Biochemist: A tyrosine sits beside an aspartate in a loop of bacteriophage lambda head decoration protein D, our target. How does a nanobody fit there?

Target: MAKYLEPQKAEGVSVIPIFQKVLETDRGGYSLSKTGLTEGEILPAGTAMTFDEKTRVAKKAKADGSDVKGLLYDSVKIVENAPVAIVVRGTVYKNRIPEASRAEAIIKALPLIRFSESF

Starting nanobody: EVQLVESGGGLVQPGGSLRLSCAASGVTSNVEDMGWFRQAPGKGREFVATHRRESDGYRTNYADSVKGRFTISRDNAGNSVYLQMNSLRAEDTAVYYCLFVVPSLSRRSSLALYWGQGTQVTVSS

Here is the predicted structure of the unmutated complex.
């Protein structure tokens, strides 16, 4: 059940990783296009992403998974040309990424990424 | 830096209602999940409800034991989350903690989990 960020003692803050293992990111990085995004907000790590290797521009992938090529490595503030790195191979904690990024169509489009049910 | 303050707890008779509130200060990024957990004496902390940001709006989830009686809601503008608790039962007696889940900008590939200090709910005649 999706209700569980494990029972813990009351604490002020804790930090947990989104990726269990990162095997490959696209080297050289990308510049973020803010198209379809709200400047100043945070694009969270694990967001499904697309990119163009020639222009080195990355943007949020379509919800239907038709253009998805990887997952955003680090959360970034949305500004035009923000530097972003994209995970193309590895293992991600499925329950720690945006709900849209774990839709069936997205998962099927990313066969080199294992979506772990571990929390 | 980030602080969460719960309020709205107290003593209530069985069948009664309470509304819990949790307000965040110091939050500088989108809050992806807001939720409530509870801990009865001698037991572990257990899930109660979550309000998760979705691309089309928000998704709520509830523990089976509270479904139909509790309603979670959030105010994104004020970074607040609420729990309306109706038809309260003795087994709902616990300290209730709110949780905010925020993408980390300072730690790589990480989520930051912020917990409140808790508010006591006691259901007793």
């Amino acid at each position: 059940m999706a209700k569980y960020l494990e029972p813990q003692k009351a604490e002020g803050v804790s930090v947990i990783p989104i990726f269990q293992k990162v095997l490959e990111t696209d080297r050289g990085g990308y510049s973020l296009s803010k198209t379809g995004l709200t400047e100043g907000e945070i694009l969270p790590a694990g967001t499904a992403m697309t990119f163009d290797e020639k222009t080195r521009v990355a943007k949020k992938a379509k919800a239907d998974g038709s253009d998805v090529k990887g997952l955003l490595y680090d959360s970034v503030k949305i500004v035009e040309n923000a530097p972003v790195a994209i995970v193309v191979r590895g293992t991600v904690y499925k329950n720690r990424i945006p709900e849209a990024s774990r839709a069936e169509a997205i998962i099927k489009a990313l066969p080199l990424i294992r979506f772990s049910e571990s929390f | 830096e980030v602080q969460l303050v719960e309020s709205g707890g107290g003593l209530v008779q069985p069948g009664g209602s309470l509304r819990l509130s949790c307000a965040a200060s110091g939050v500088t990024s989108n809050v992806e999940d807001m939720g409530w957990f509870r801990q009865a004496p001698g037991k572990g902390r257990e899930f109660v409800a979550t309000h998760r940001r979705e691309s089309d709006g928000y998704r709520t989830n509830y523990a089976d034991s509270v479904k139909g009686r509790f309603t979670i809601s959030r105010d994104n503008a004020g970074n607040s989350v609420y729990l309306q608790m109706n038809s309260l039962r003795a087994e709902d007696t616990a300290v209730y903690y709110c949780l905010f889940v925020v993408p980390s900008l300072s730690r790589r590939s990480s989520l930051a989990l912020y917990w409140g200090q808790g508010t006591q709910v006691t259901v007793s005649s």

Structural biologist: Its CDR3 meets that pair, Y73 and D74, and pairs backbones with a target strand around S14 and I16. Numbering is sequential along each chain, not an antibody scheme. Every structure, gain, loss and tie here is computed rather than measured. Each mutant is compared with the template, the best design so far.

Biochemist: Nanobody L111, in CDR3, rests against target I18 and R96 and hydrogen-bonds to I16 backbone to backbone. What does L111D do?

Structural biologist: It ranks worse, with no reliable placement. Burying a charge beside isoleucine is probably costly.

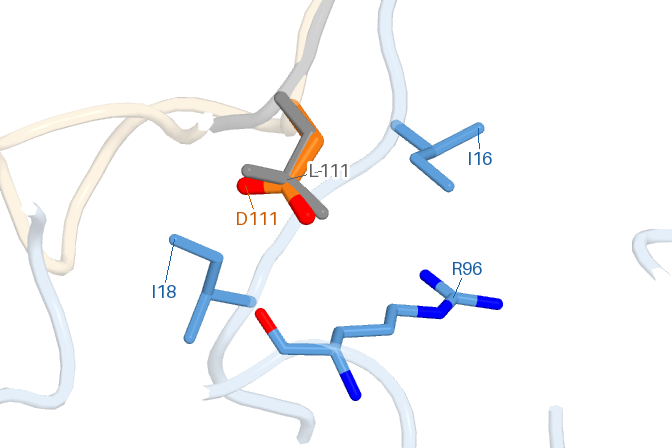
L111D overlaid on the template pose, with the old side chain gray, the new one orange, and target I16, I18 and R96 blue. Throughout, dashed lines are the polar contacts of just the one model drawn; the discussion ignores those that don't recur across predictions.

Biochemist: And L111N, uncharged, at the same spot?

Structural biologist: It also underperforms in silico and cannot be placed confidently. Charge alone seems not to explain it, since both mutations sacrifice leucine's nonpolar surface.

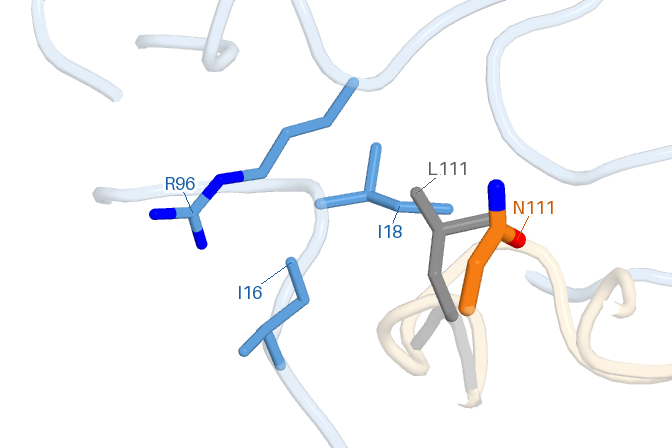
L111N overlaid near target I16, I18 and R96.

Biochemist: A112V? That CDR3 alanine grazes target V13 and S14.

Structural biologist: It ranks better and becomes the template. Valine also brushes target V15, and its branched shape may favor an extended backbone.

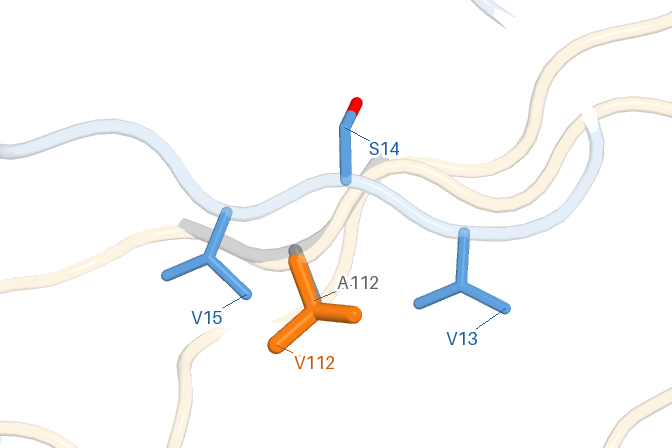
A112V beside target V13, S14 and V15.

Biochemist: What about N30A, T50F and L113H together? N30 in CDR1 skims target E41 and I42, and T50 in CDR2 skims A2. L113 in CDR3 contacts target L5 and I16 and pairs with S14's backbone.

Structural biologist: The mutant ranks far worse and has no dependable pose. Histidine may suit those nonpolar neighbors poorly, but no mutation is isolated.

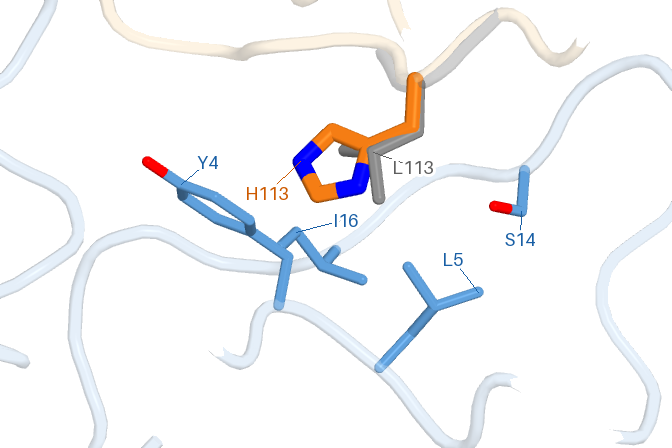
L113H overlaid near target L5, S14 and I16.

Biochemist: S109G? This CDR3 serine touches target F19 and Y73 and hydrogen-bonds with I18, Y73 and D74.

Structural biologist: It is predicted to be very harmful, leaving the pose uncertain. In this template, the loop may need serine's hydroxyl or lower flexibility.

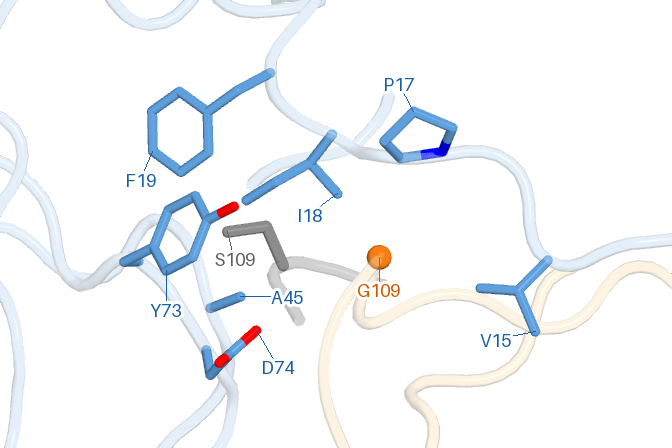
S109G near target I18, F19, Y73 and D74.

Biochemist: L111R, where leucine now lies against target I16, I18 and R96?

Structural biologist: Far worse in rank, without a trustworthy placement. Arginine probably fits the nonpolar patch badly and may repel target R96.

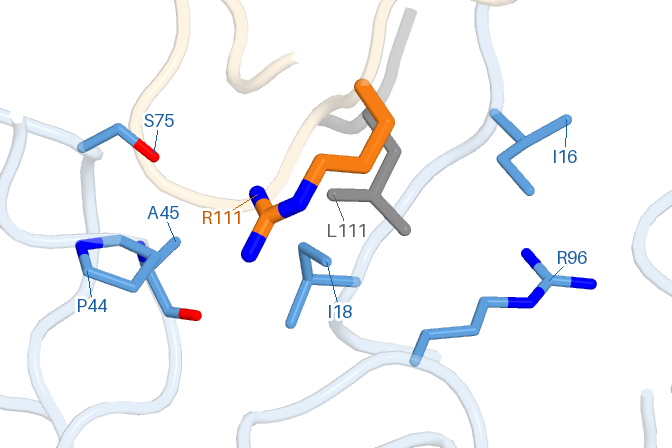
L111R overlaid near target I16, I18 and R96.

Biochemist: L105W? This CDR3 leucine contacts target I42, S75 and V76.

Structural biologist: It underperforms in silico. Tryptophan retains target I42 and S75 but loses V76. The pose moves, and nanobody R53 loses its salt bridge to target E41, suggesting the ring is too bulky.

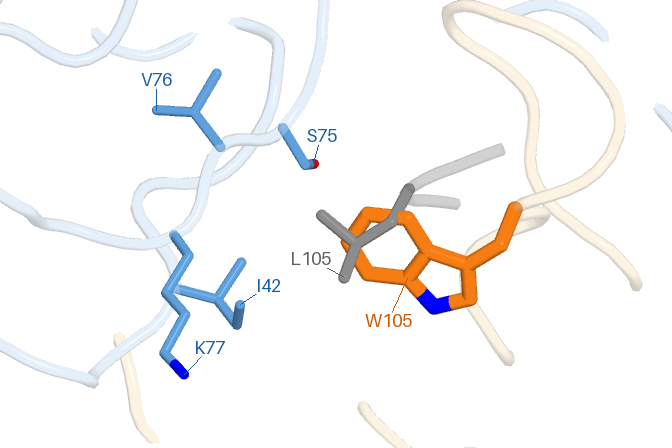
L105W near target I42, S75 and V76.

Biochemist: D33S, S55R and S109T? D33 in CDR1 hydrogen-bonds to target Y4, S55 in CDR2 grazes A100, and S109 sits by Y73.

Structural biologist: Together they rank far worse, and no pose is convincing. Threonine keeps a hydroxyl but might crowd the loop, though either other mutation could be responsible.

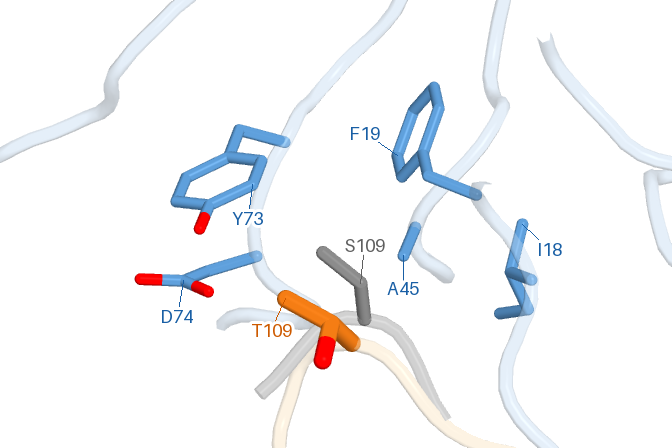
S109T near target I18, Y73 and D74.

Biochemist: S29T, S104T and L105F? S29 in CDR1 touches target I42, S104 in CDR3 skims S75, and L105 contacts both, plus V76.

Structural biologist: The combination is predicted to be very harmful. Neither threonine holds a contact, phenylalanine loses target V76, and the nanobody shifts, bringing its N-terminus against target Q8 and K9. That echoes L105W, without proving the ring responsible.

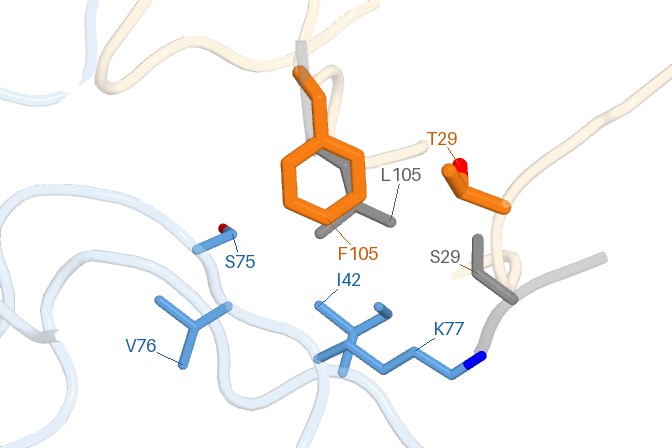
L105F and S29T near target I42, S75 and V76.

Biochemist: S29T with S109I and L111M, changing the contacts to target I42, Y73 and I18?

Structural biologist: This underperforms badly in silico, with no settled pose. Both CDR3 positions pair with target backbone, where altered shapes could interfere, but their effects cannot be separated.

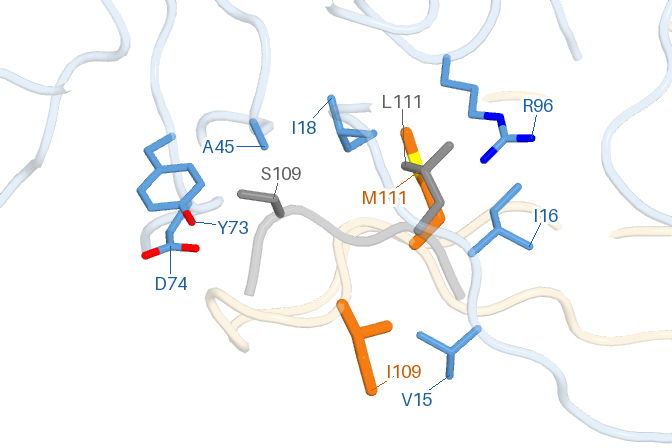
L111M and S109I overlaid near target I18, Y73 and R96.

Biochemist: L111P, where the backbone bonds to target I16?

Structural biologist: It ranks far worse and cannot be reliably positioned. Proline lacks an amide hydrogen and constrains the chain, which probably disrupts strand pairing.

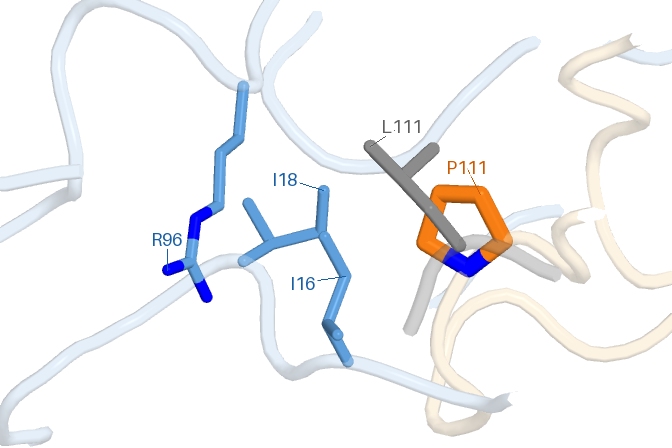
L111P overlaid near target I16, I18 and R96.

Biochemist: N30Y, S109F and Y114I? N30 skims target E41 and I42, S109 adjoins Y73, and Y114 in CDR3 leans on V13.

Structural biologist: Predicted to be very harmful, with the pose unresolved. Phenylalanine may not fit serine's space, though the other mutations cloud that reading.

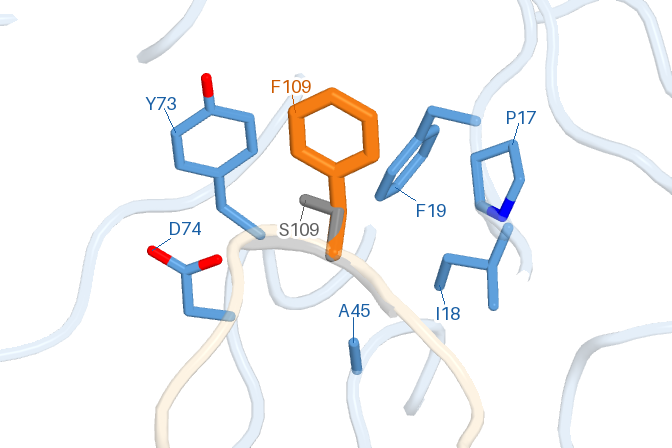
S109F near target I18, F19 and Y73.

Biochemist: L111F, putting a nonpolar ring where leucine meets target I16, I18 and R96?

Structural biologist: It ranks far worse, again without a credible pose. Hydrophobicity appears insufficient, so leucine's size and shape probably matter too.

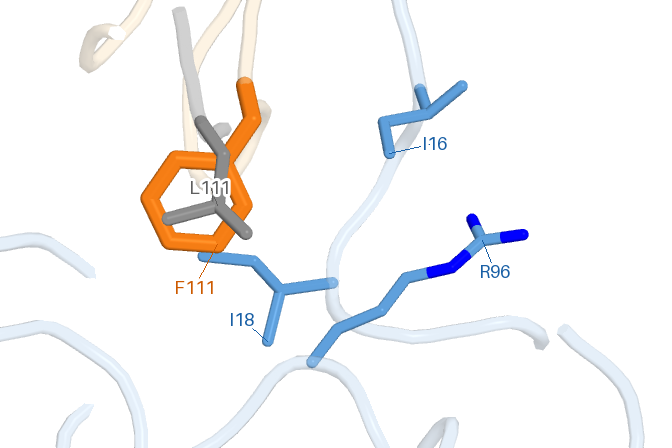
L111F near target I16, I18 and R96.

Biochemist: S29V, R107V and S109G? S29 touches target I42, R107 in CDR3 lies against V15, and S109 bonds with I18, Y73 and D74.

Structural biologist: This mutant outperforms the template in silico and replaces it. The valines keep those contacts, plausibly suiting their nonpolar partners. Glycine bonds to all of serine's hydrogen-bond partners through its backbone, including Y73. Since S109G alone ranks far worse, its effect seems to depend on the accompanying mutations, neither of which is isolated.

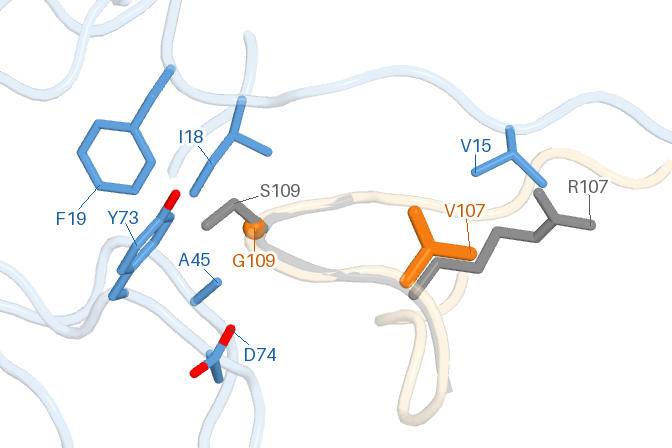
S109G and R107V near target V15, I18, Y73 and D74.

Biochemist: E32L? That CDR1 glutamate rests against target P44.

Structural biologist: It is predicted to be helpful and is carried forward. Leucine keeps the contact and probably suits proline's nonpolar ring better than a charge does. Nanobody N30 gains a hydrogen bond to target I42's backbone, while nanobody L105 loses target V76.

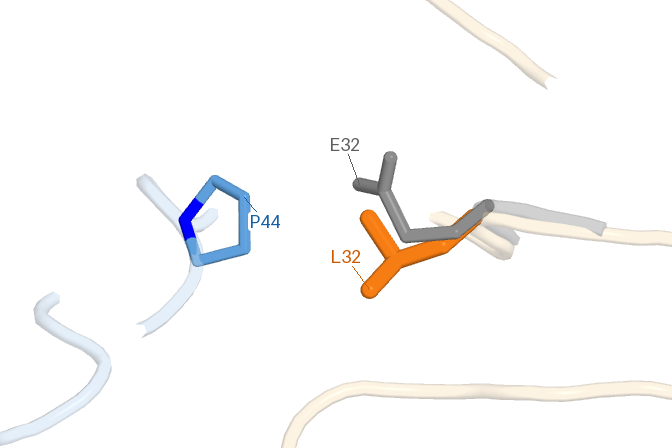
E32L beside target P44.

Biochemist: R108L? This CDR3 arginine lies against target Y73 and D74, forming a salt bridge with D74.

Structural biologist: It ranks far worse. Leucine touches both residues but cannot form the bridge, a likely cause. Nanobody N30 and G109 also lose their hydrogen bonds to target I42 and Y73, respectively.

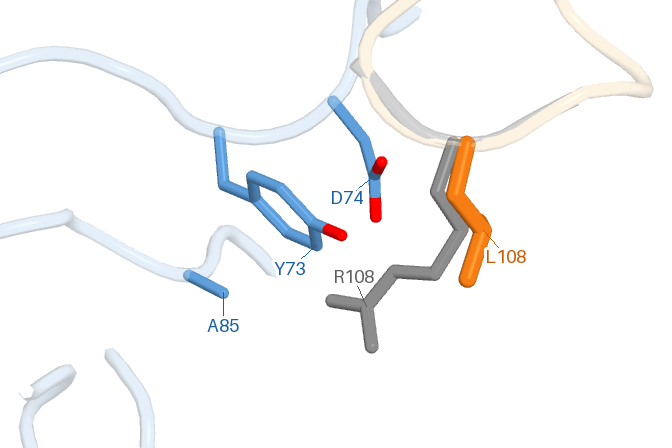
R108L beside target Y73 and D74.

Biochemist: V101A, P103D and R108K, all in CDR3? V101 has no lasting contact, P103 touches target I42, and R108 bridges to D74.

Structural biologist: They underperform severely in silico. Lysine keeps the bridge, aspartate adds a hydrogen bond to target S75, and alanine grazes target L5, but nanobody G109 loses its bond to target Y73. Keeping the charge does not rescue this combination, and the culprit is unclear.

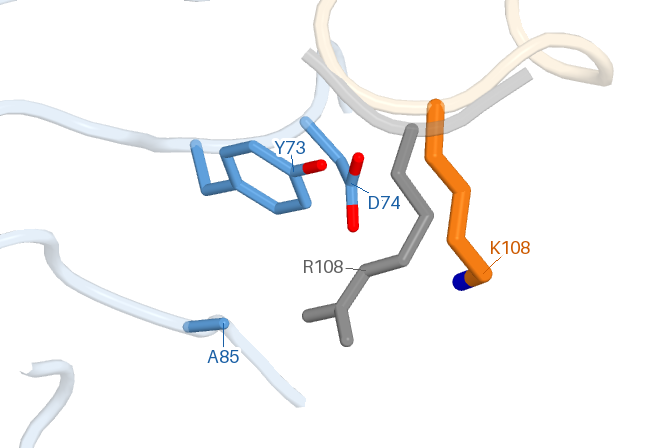
R108K beside target Y73 and D74.

Biochemist: V31I, at a CDR1 position without persistent target contact?

Structural biologist: It is predicted to be harmless, ranking about level, so the template stays. Isoleucine makes no lasting contact either, which may explain the tie, although nanobody N30 loses its bond to target I42.

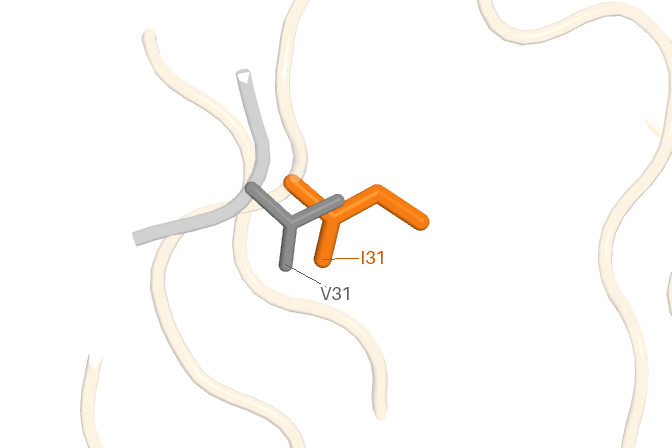
V31I, with no target residue close enough to draw.

Biochemist: Which design comes out best?

Structural biologist: The one carrying S29V, E32L, R107V, S109G and A112V. It ranks far better than the start, with moderate confidence in its predicted interface.

Final nanobody: EVQLVESGGGLVQPGGSLRLSCAASGVTVNVLDMGWFRQAPGKGREFVATHRRESDGYRTNYADSVKGRFTISRDNAGNSVYLQMNSLRAEDTAVYYCLFVVPSLSVRGSLVLYWGQGTQVTVSS

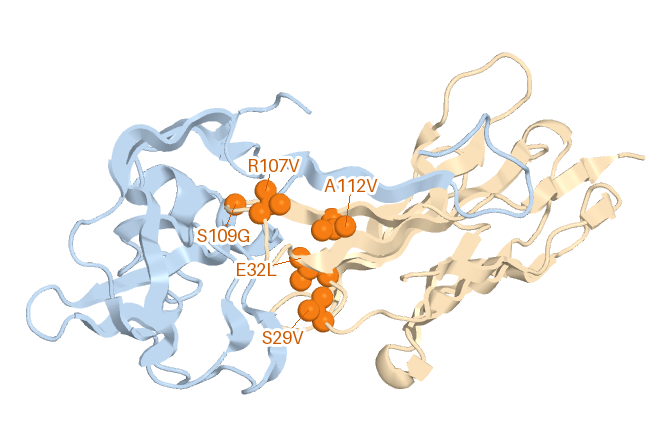
The final complex, with the target pale blue, the nanobody pale orange and mutated side chains as orange spheres.

Biochemist: What does this target want from a binder?

Structural biologist: The predictions favor a CDR3 that pairs backbones with target G12, S14, I16 and I18. They favor leucine at nanobody 111, against target I18 and R96, and arginine at nanobody 108, bridging to target D74. Nanobody 109 seems to need a small residue, with glycine favored only alongside V29 and V107.

Around that core, they favor aliphatic side chains: nanobody V29 and L105 on target I42, L32 on P44, and V107 and V112 by V15. Nanobody R53 and R59 form salt bridges with target E41 and E99, though neither is varied. The predictions argue against polar, charged, aromatic or proline replacements at nanobody 111, bulky rings at 105, and losing the positive charge at 108.